# Mutating a minibinder against a DUF1799 protein

The target was a DUF1799 domain-containing protein from Enterobacterales.

Target sequence: MLGDIADDVEVWPDVWGSFLVFQAMSTQWRTGACGATGLDYNVLAQVMDLIDVKDRTTVFNDIGVMEREALIIMHSENS

Starting binder: QKFHRVPYDLDGLSEKSRIKVKKLYKKFVKLIKNGSSFSSLEKAFNEIRSIYKENGKSFPEQLRQIFALLVLQYERKLEKKAKQ

In silico complex, binder last:
Amino acid sequence: MLGDIADDVEVWPDVWGSFLVFQAMSTQWRTGACGATGLDYNVLAQVMDLIDVKDRTTVFNDIGVMEREALIIMHSENS
Amino acid sequence: QKFHRVPYDLDGLSEKSRIKVKKLYKKFVKLIKNGSSFSSLEKAFNEIRSIYKENGKSFPEQLRQIFALLVLQYERKLEKKAKQ
């Protein structure tokens, strides 16, 4: 029924590790008076180790991109 | 190279709204594939967000993560194009 209409998202091989790390960071949002302010990067290296990412620099930069977009979305819901 | 697939669920939307979101998602993927402008991508995303707002629903965390991923893939596409 509802699953019949659902679809899936194609995740490219070169961003898969970054997406897994981003999902694992889902509970690590710092918050301020006006909502989320950014991810807690203190735990990022541990998450990368757990997921066994191979290119930590690329994943770090990719997390920044996804963090920016997620913040835009979260803040737009407050308006 | 192997592409991964992550399912998403449009639970809580009317059938009409689910069809709209699915069409907009397909449009979004096509815009990325064609290397379209970011403003075109942003417009398609804002239409999806408006559907949730009209239904009195917050935008789901899963879809937020997926949209962030899609923007990353768009930027990766542009990086590859710039290297040619």

All structures and binding effects described here came from computation rather than measurement.

## The N-terminal strand and helix 3

Lys2Glu was predicted to be binding-neutral. Both side chains only grazed the target's Pro13 from the binder's opening loop, so the charge reversal probably had little to act on. The starting design remained the template, the best binder so far and the basis for the next mutant.

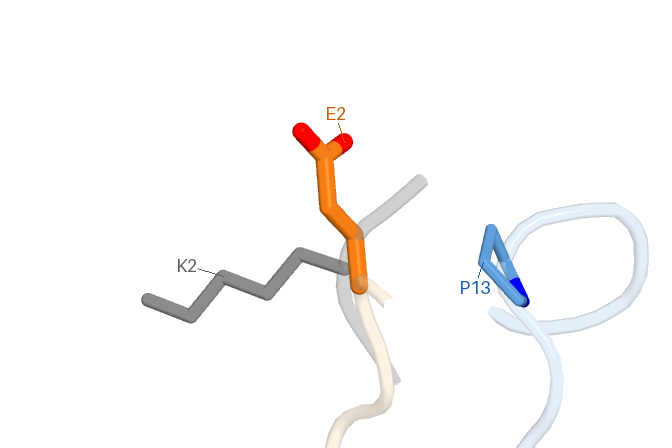
Lys2Glu beside the target's Pro13, with the old side chain in gray, the new one in orange and target residues in blue. Dashes in these pictures mark polar contacts in a single prediction; the text follows the consensus of the predictions, so the two can differ.

For the binder carrying Arg5Ile + Val6Arg + Arg64Ile + Ala68Arg, predicted association was strongly disfavored relative to the template. No reliable pose emerged. In the template's strand, Arg5 formed a salt bridge with the target's Asp8, while Val6 lay against its Val11, Trp16 and Phe19. In helix 3, Arg64 met target Ala70, Ile73 and Met74, and Ala68 met Phe22 and Met66. Long, charged arginines at 6 and 68 plausibly suited those greasy patches poorly, though no mutation was isolated.

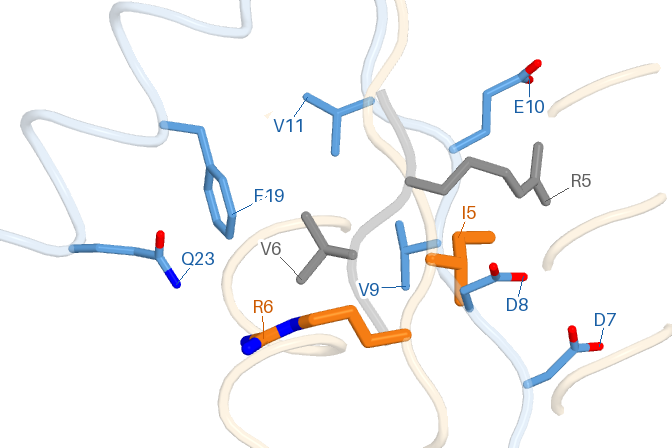
Arg5Ile + Val6Arg laid onto the template's pose, near target residues Asp8, Val11 and Phe19.

The Tyr8Trp + Glu61Asp + Ala68Arg + Leu69Val mutant was expected to associate far less readily than the template. Again, its placement was uncertain. Binder Tyr8 had rested along target residues Asp7 to Val9, Glu61 had skimmed Ser26, and Leu69 had covered Val11 and Phe19. Ala68Arg, shared with the previous mutant, was a suspect but was never tested alone.

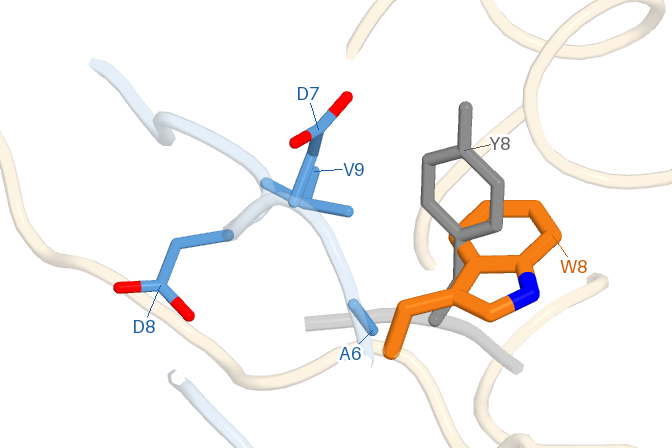
Tyr8Trp with target residues Ala6, Asp7, Asp8 and Val9.

Leu69Tyr was a predicted loss for binding. The tyrosine kept leucine's contacts with target Val11 and Phe19, reached Val15 and hydrogen-bonded to the Glu10 backbone. However, binder Gln73 lost its hydrogen bonds to the target backbone at Glu10 and Trp12, and binder Leu72 came off Val15. The rigid ring seemed to make its contacts at its neighbors' expense.

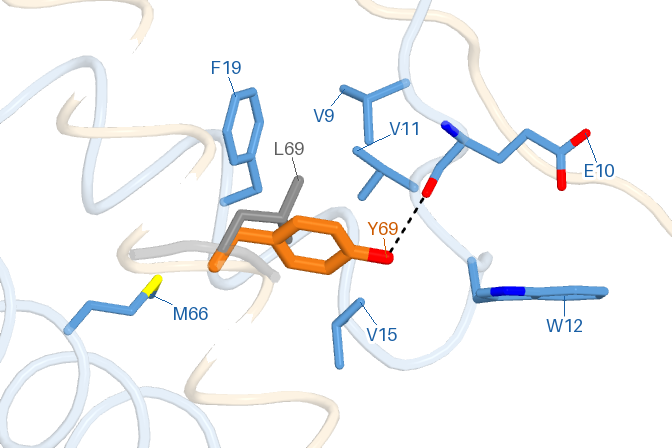
Leu69Tyr among target residues Glu10, Val11, Val15 and Phe19.

## The loops and the strand pairing

With Phe59Val, the binder's modelled association was on par with the template's. This loop residue stopped leaning on the target's Ile73 and Glu77 but kept its backbone hydrogen bond to Glu77. The ring apparently added little, and the template was unchanged.

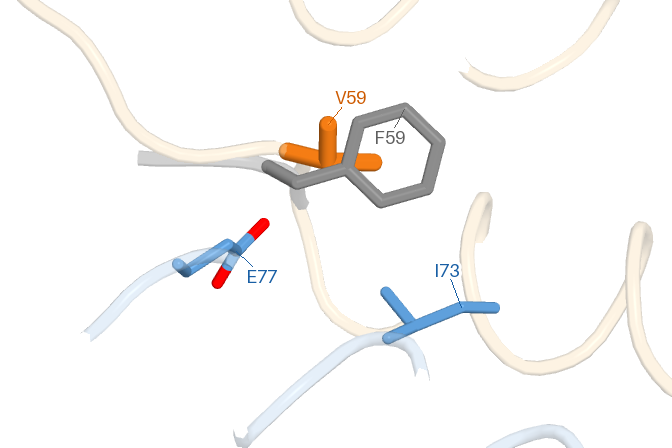
Phe59Val beside target residues Ile73 and Glu77.

The target was predicted to bind the Pro7His + Asp9Thr + Leu72Met + Gln73Leu mutant less readily than the template. In the binder's strand, His7 gained a hydrogen bond to target Asp8, while Thr9 lost aspartate's faint contact with Ala6. Met72 preserved leucine's packing on target Val15, Asp62, Val65 and Met66. Leu73 kept only Val15, giving up glutamine's packing on Trp12 and both backbone hydrogen bonds, which a hydrocarbon side chain cannot make. That was a plausible cost, although the four mutations were not separated.

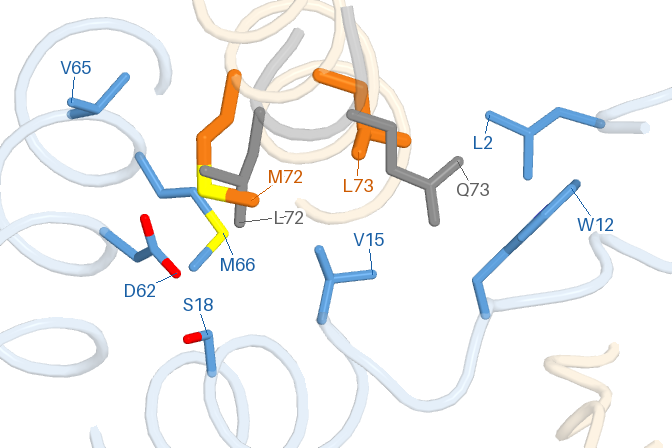
Leu72Met + Gln73Leu near target residues Trp12, Val15, Asp62, Val65 and Met66.

Arg5Phe came out binding-neutral in the prediction, despite a shifted pose. The salt bridge to target Asp8 gave way to packing on Val9 and a backbone pairing with Asp7. Binder Phe3 left the target's Glu10, Trp12 and Pro13, while binder Gln1 picked up Val11 and Trp16. The strand seemed to have found a comparable alternative alignment, and the mutation was not kept.

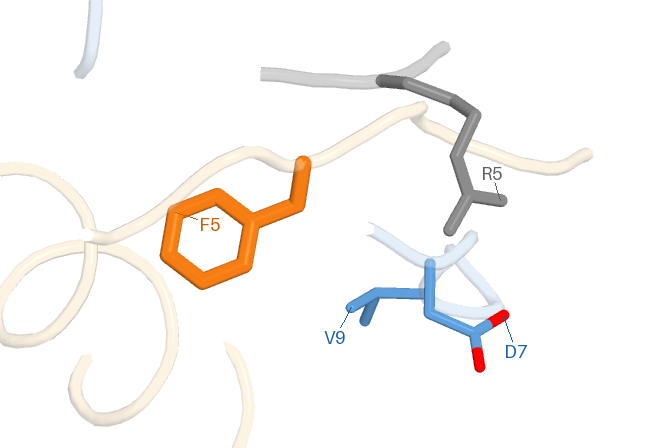
Arg5Phe with the old binder laid onto the new pose, beside target residues Asp7 and Val9.

## Helix 3 and the surrounding contacts

For the binder carrying Leu69Met, computed association was favored over the template. Methionine held on to target Val11 and Phe19 and extended to Val15. Tyrosine had reached Val15 too, so the difference was probably that a slender, flexible chain fitted without displacing nearby contacts. This mutant became the template.

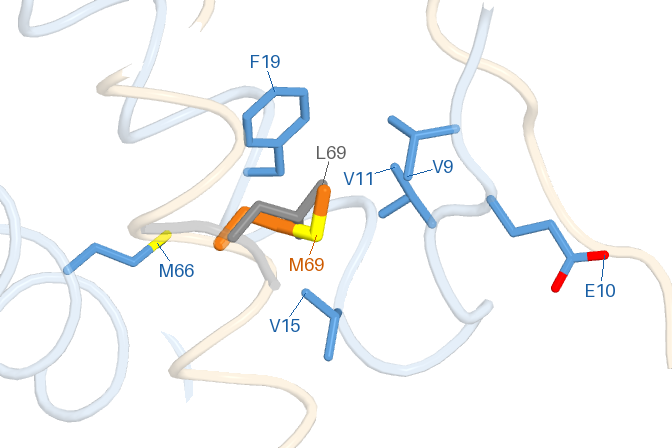
Leu69Met among target residues Val11, Val15 and Phe19.

The Leu72Glu mutant was predicted to associate much less readily than the template. Glutamate still touched the target's Val15 and Val65, but it lost Met66 and brought a negative charge close to Asp62. Charge repulsion and the price of burying a carboxylate among nonpolar residues could both have contributed.

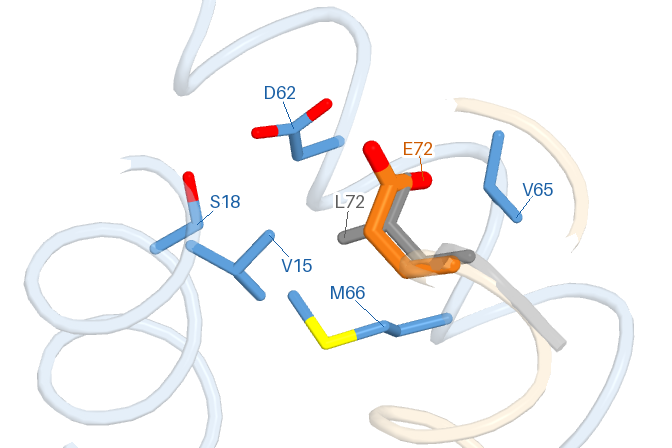
Leu72Glu with target residues Val15, Asp62, Val65 and Met66.

Phe3Val + Tyr8Leu + Arg64Met + Phe67Trp was a predicted gain for binding. Binder Val3 kept only Glu10 of phenylalanine's target contacts, dropping Trp12 and Pro13. Leu8 preserved the backbone pairing with target Asp7 and added Val9, which Tyr8 had not touched in this template. Met64 covered Ala70, Ile73 and Met74 as arginine had, but without a charge. Where Phe67 had just brushed the target's Ile73, Trp67 packed against both Ile73 and Glu69 and hydrogen-bonded to the latter. None could be credited alone, and all four entered the template.

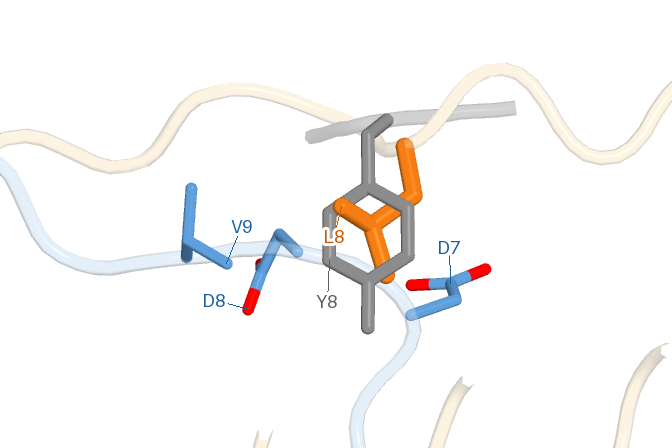
Tyr8Leu along target residues Asp7, Asp8 and Val9.

With Leu8His + Phe45Leu + Glu61Val + Leu72Arg, modelled association was heavily disfavored relative to the template. The pose moved. His8 touched only target Ala6, losing the Asp7 backbone pairing, and binder Lys2 replaced His4 opposite target Val11. Leu45 scarcely reached target Ile73, and Val61 had no lasting contact. Arg72 made a salt bridge with target Asp62 but lost Val15. Even a complementary charge there did not rescue this combination.

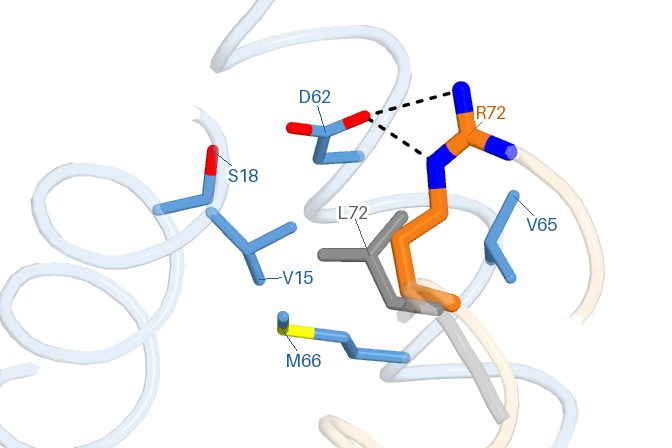
Leu72Arg with target residues Val15, Asp62, Val65 and Met66.

The target was expected to bind the Gln1Arg + Glu15Phe + Ile32Ala + Arg76Glu mutant far less readily than the template. Binder position 1 stayed marginal, position 15 stayed off the interface, and Ala32 lost isoleucine's contact with target Trp12. Arg76, in helix 3, had formed salt bridges with target Asp14 and Asp62 and hydrogen-bonded to the Asp14 backbone. Glutamate replaced all of this with like charges facing each other, making it the likeliest cause, though it was not isolated.

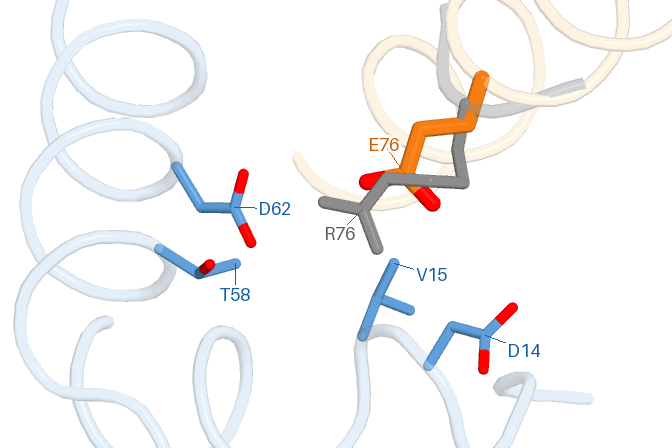
Arg76Glu near target residues Asp14 and Asp62.

## The flanking helices and the contacts around Trp12 and Trp16 of the target

Phe45Asn was a computed gain for binding. In helix 2, phenylalanine had packed against the target's Ile73, whereas asparagine hardly reached it. Elsewhere, binder Val6 regained contact with target Val11. These small changes did not explain the improvement. The mutant became the template.

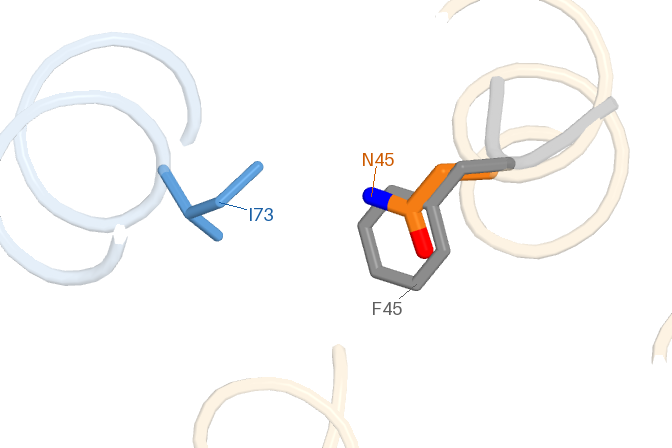
Phe45Asn beside the target's Ile73.

For the binder carrying Gln73Ala, predicted association was disfavored relative to the template. Alanine still touched target Trp12 but lost the hydrogen bond to its backbone and the packing on Val15. Binder Lys22 and Lys23 also came off target Ile5. Together with the earlier mutant containing Leu73, this suggested that glutamine's polar tip was useful here.

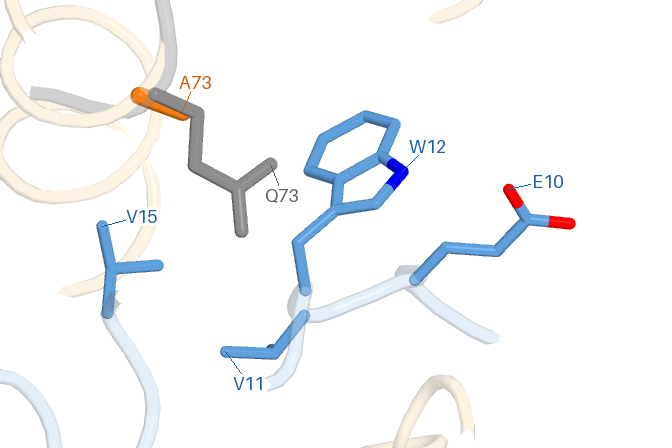
Gln73Ala with target residues Glu10, Val11, Trp12 and Val15.

The Phe28Ile mutant was predicted to associate about as readily as the template, which stayed in place. Neither side chain at this helix 1 position made steady contact with the target. Binder Trp67 lost its packing on target Glu69, with no evident cost.

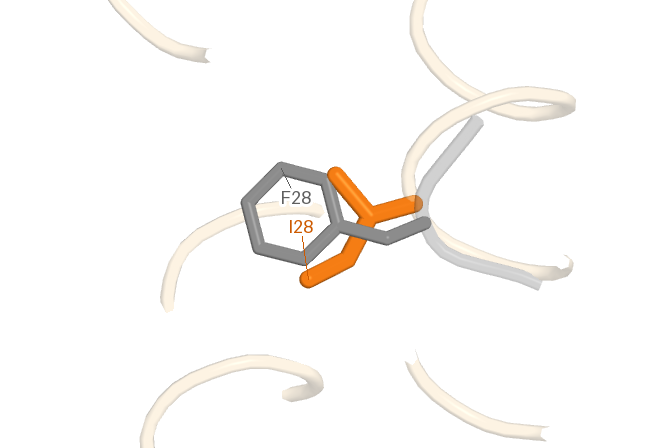
Phe28Ile, with no target residue close enough to be drawn.

Val6Trp + Lys22Tyr + Gln65Ser + Trp67Ser was a predicted loss for binding. Binder Trp6 kept its backbone pairing and its contacts with target Trp16 and Phe19, but lost Val11. Tyr22 added target Leu2 to lysine's contacts. Ser65 stayed on target Phe22 without glutamine's hydrogen bond to Gln23, and Ser67 only skimmed Glu69 and Ile73. Shortening these two helix 3 side chains may have cost more than the new rings supplied, though their shares were unknown.

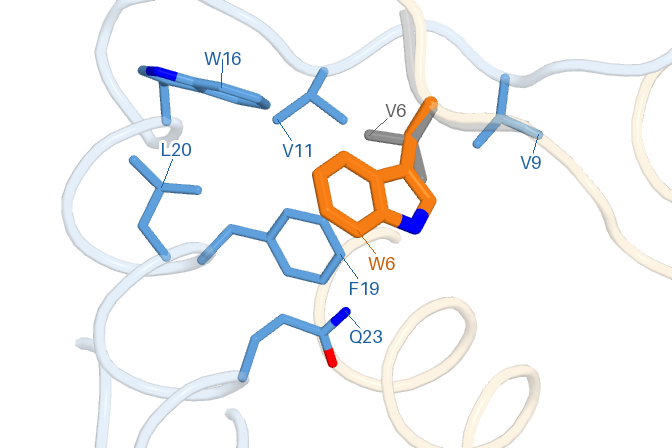
Val6Trp among target residues Val9, Val11, Trp16 and Phe19.

## The whole interface

The best design carried Phe3Val + Tyr8Leu + Phe45Asn + Arg64Met + Phe67Trp + Leu69Met. It was predicted to bind far better than the starting design, with a confidently modelled interface.

Final binder: QKVHRVPLDLDGLSEKSRIKVKKLYKKFVKLIKNGSSFSSLEKANNEIRSIYKENGKSFPEQLMQIWAMLVLQYERKLEKKAKQ

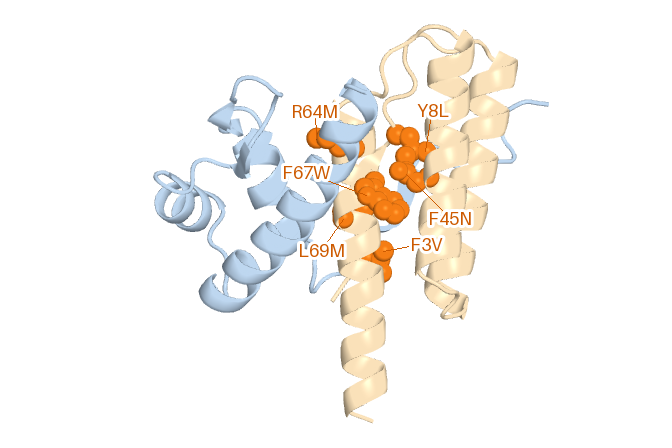
The final complex, with the target in pale blue, the binder in pale orange and side chains that differ from the start as orange spheres.

The predictions favored a binder that paired its backbone with the target's Asp7 to Val11 stretch, through positions 4, 6 and 8, and laid helix 3 across the adjacent hydrophobic surface. The best design placed compact nonpolar residues at binder positions 6 and 68, flexible methionine at 69 and leucine at 72. Met64 and Trp67 covered the area around target Ile73, although their benefit was seen only in combination.

Around that core, the predictions favored glutamine at binder position 73 to hydrogen-bond with the target backbone, a positive charge at 76 facing target Asp14 and Asp62, and asparagine over phenylalanine at 45. Binder positions 2, 5, 28 and 59 tolerated the substitutions tried.

The clearest mutations to avoid were tyrosine at 69, glutamate at 72 and alanine at 73. Arginine at 6, 68 or 72 and glutamate at 76 also looked risky, but appeared only alongside other mutations.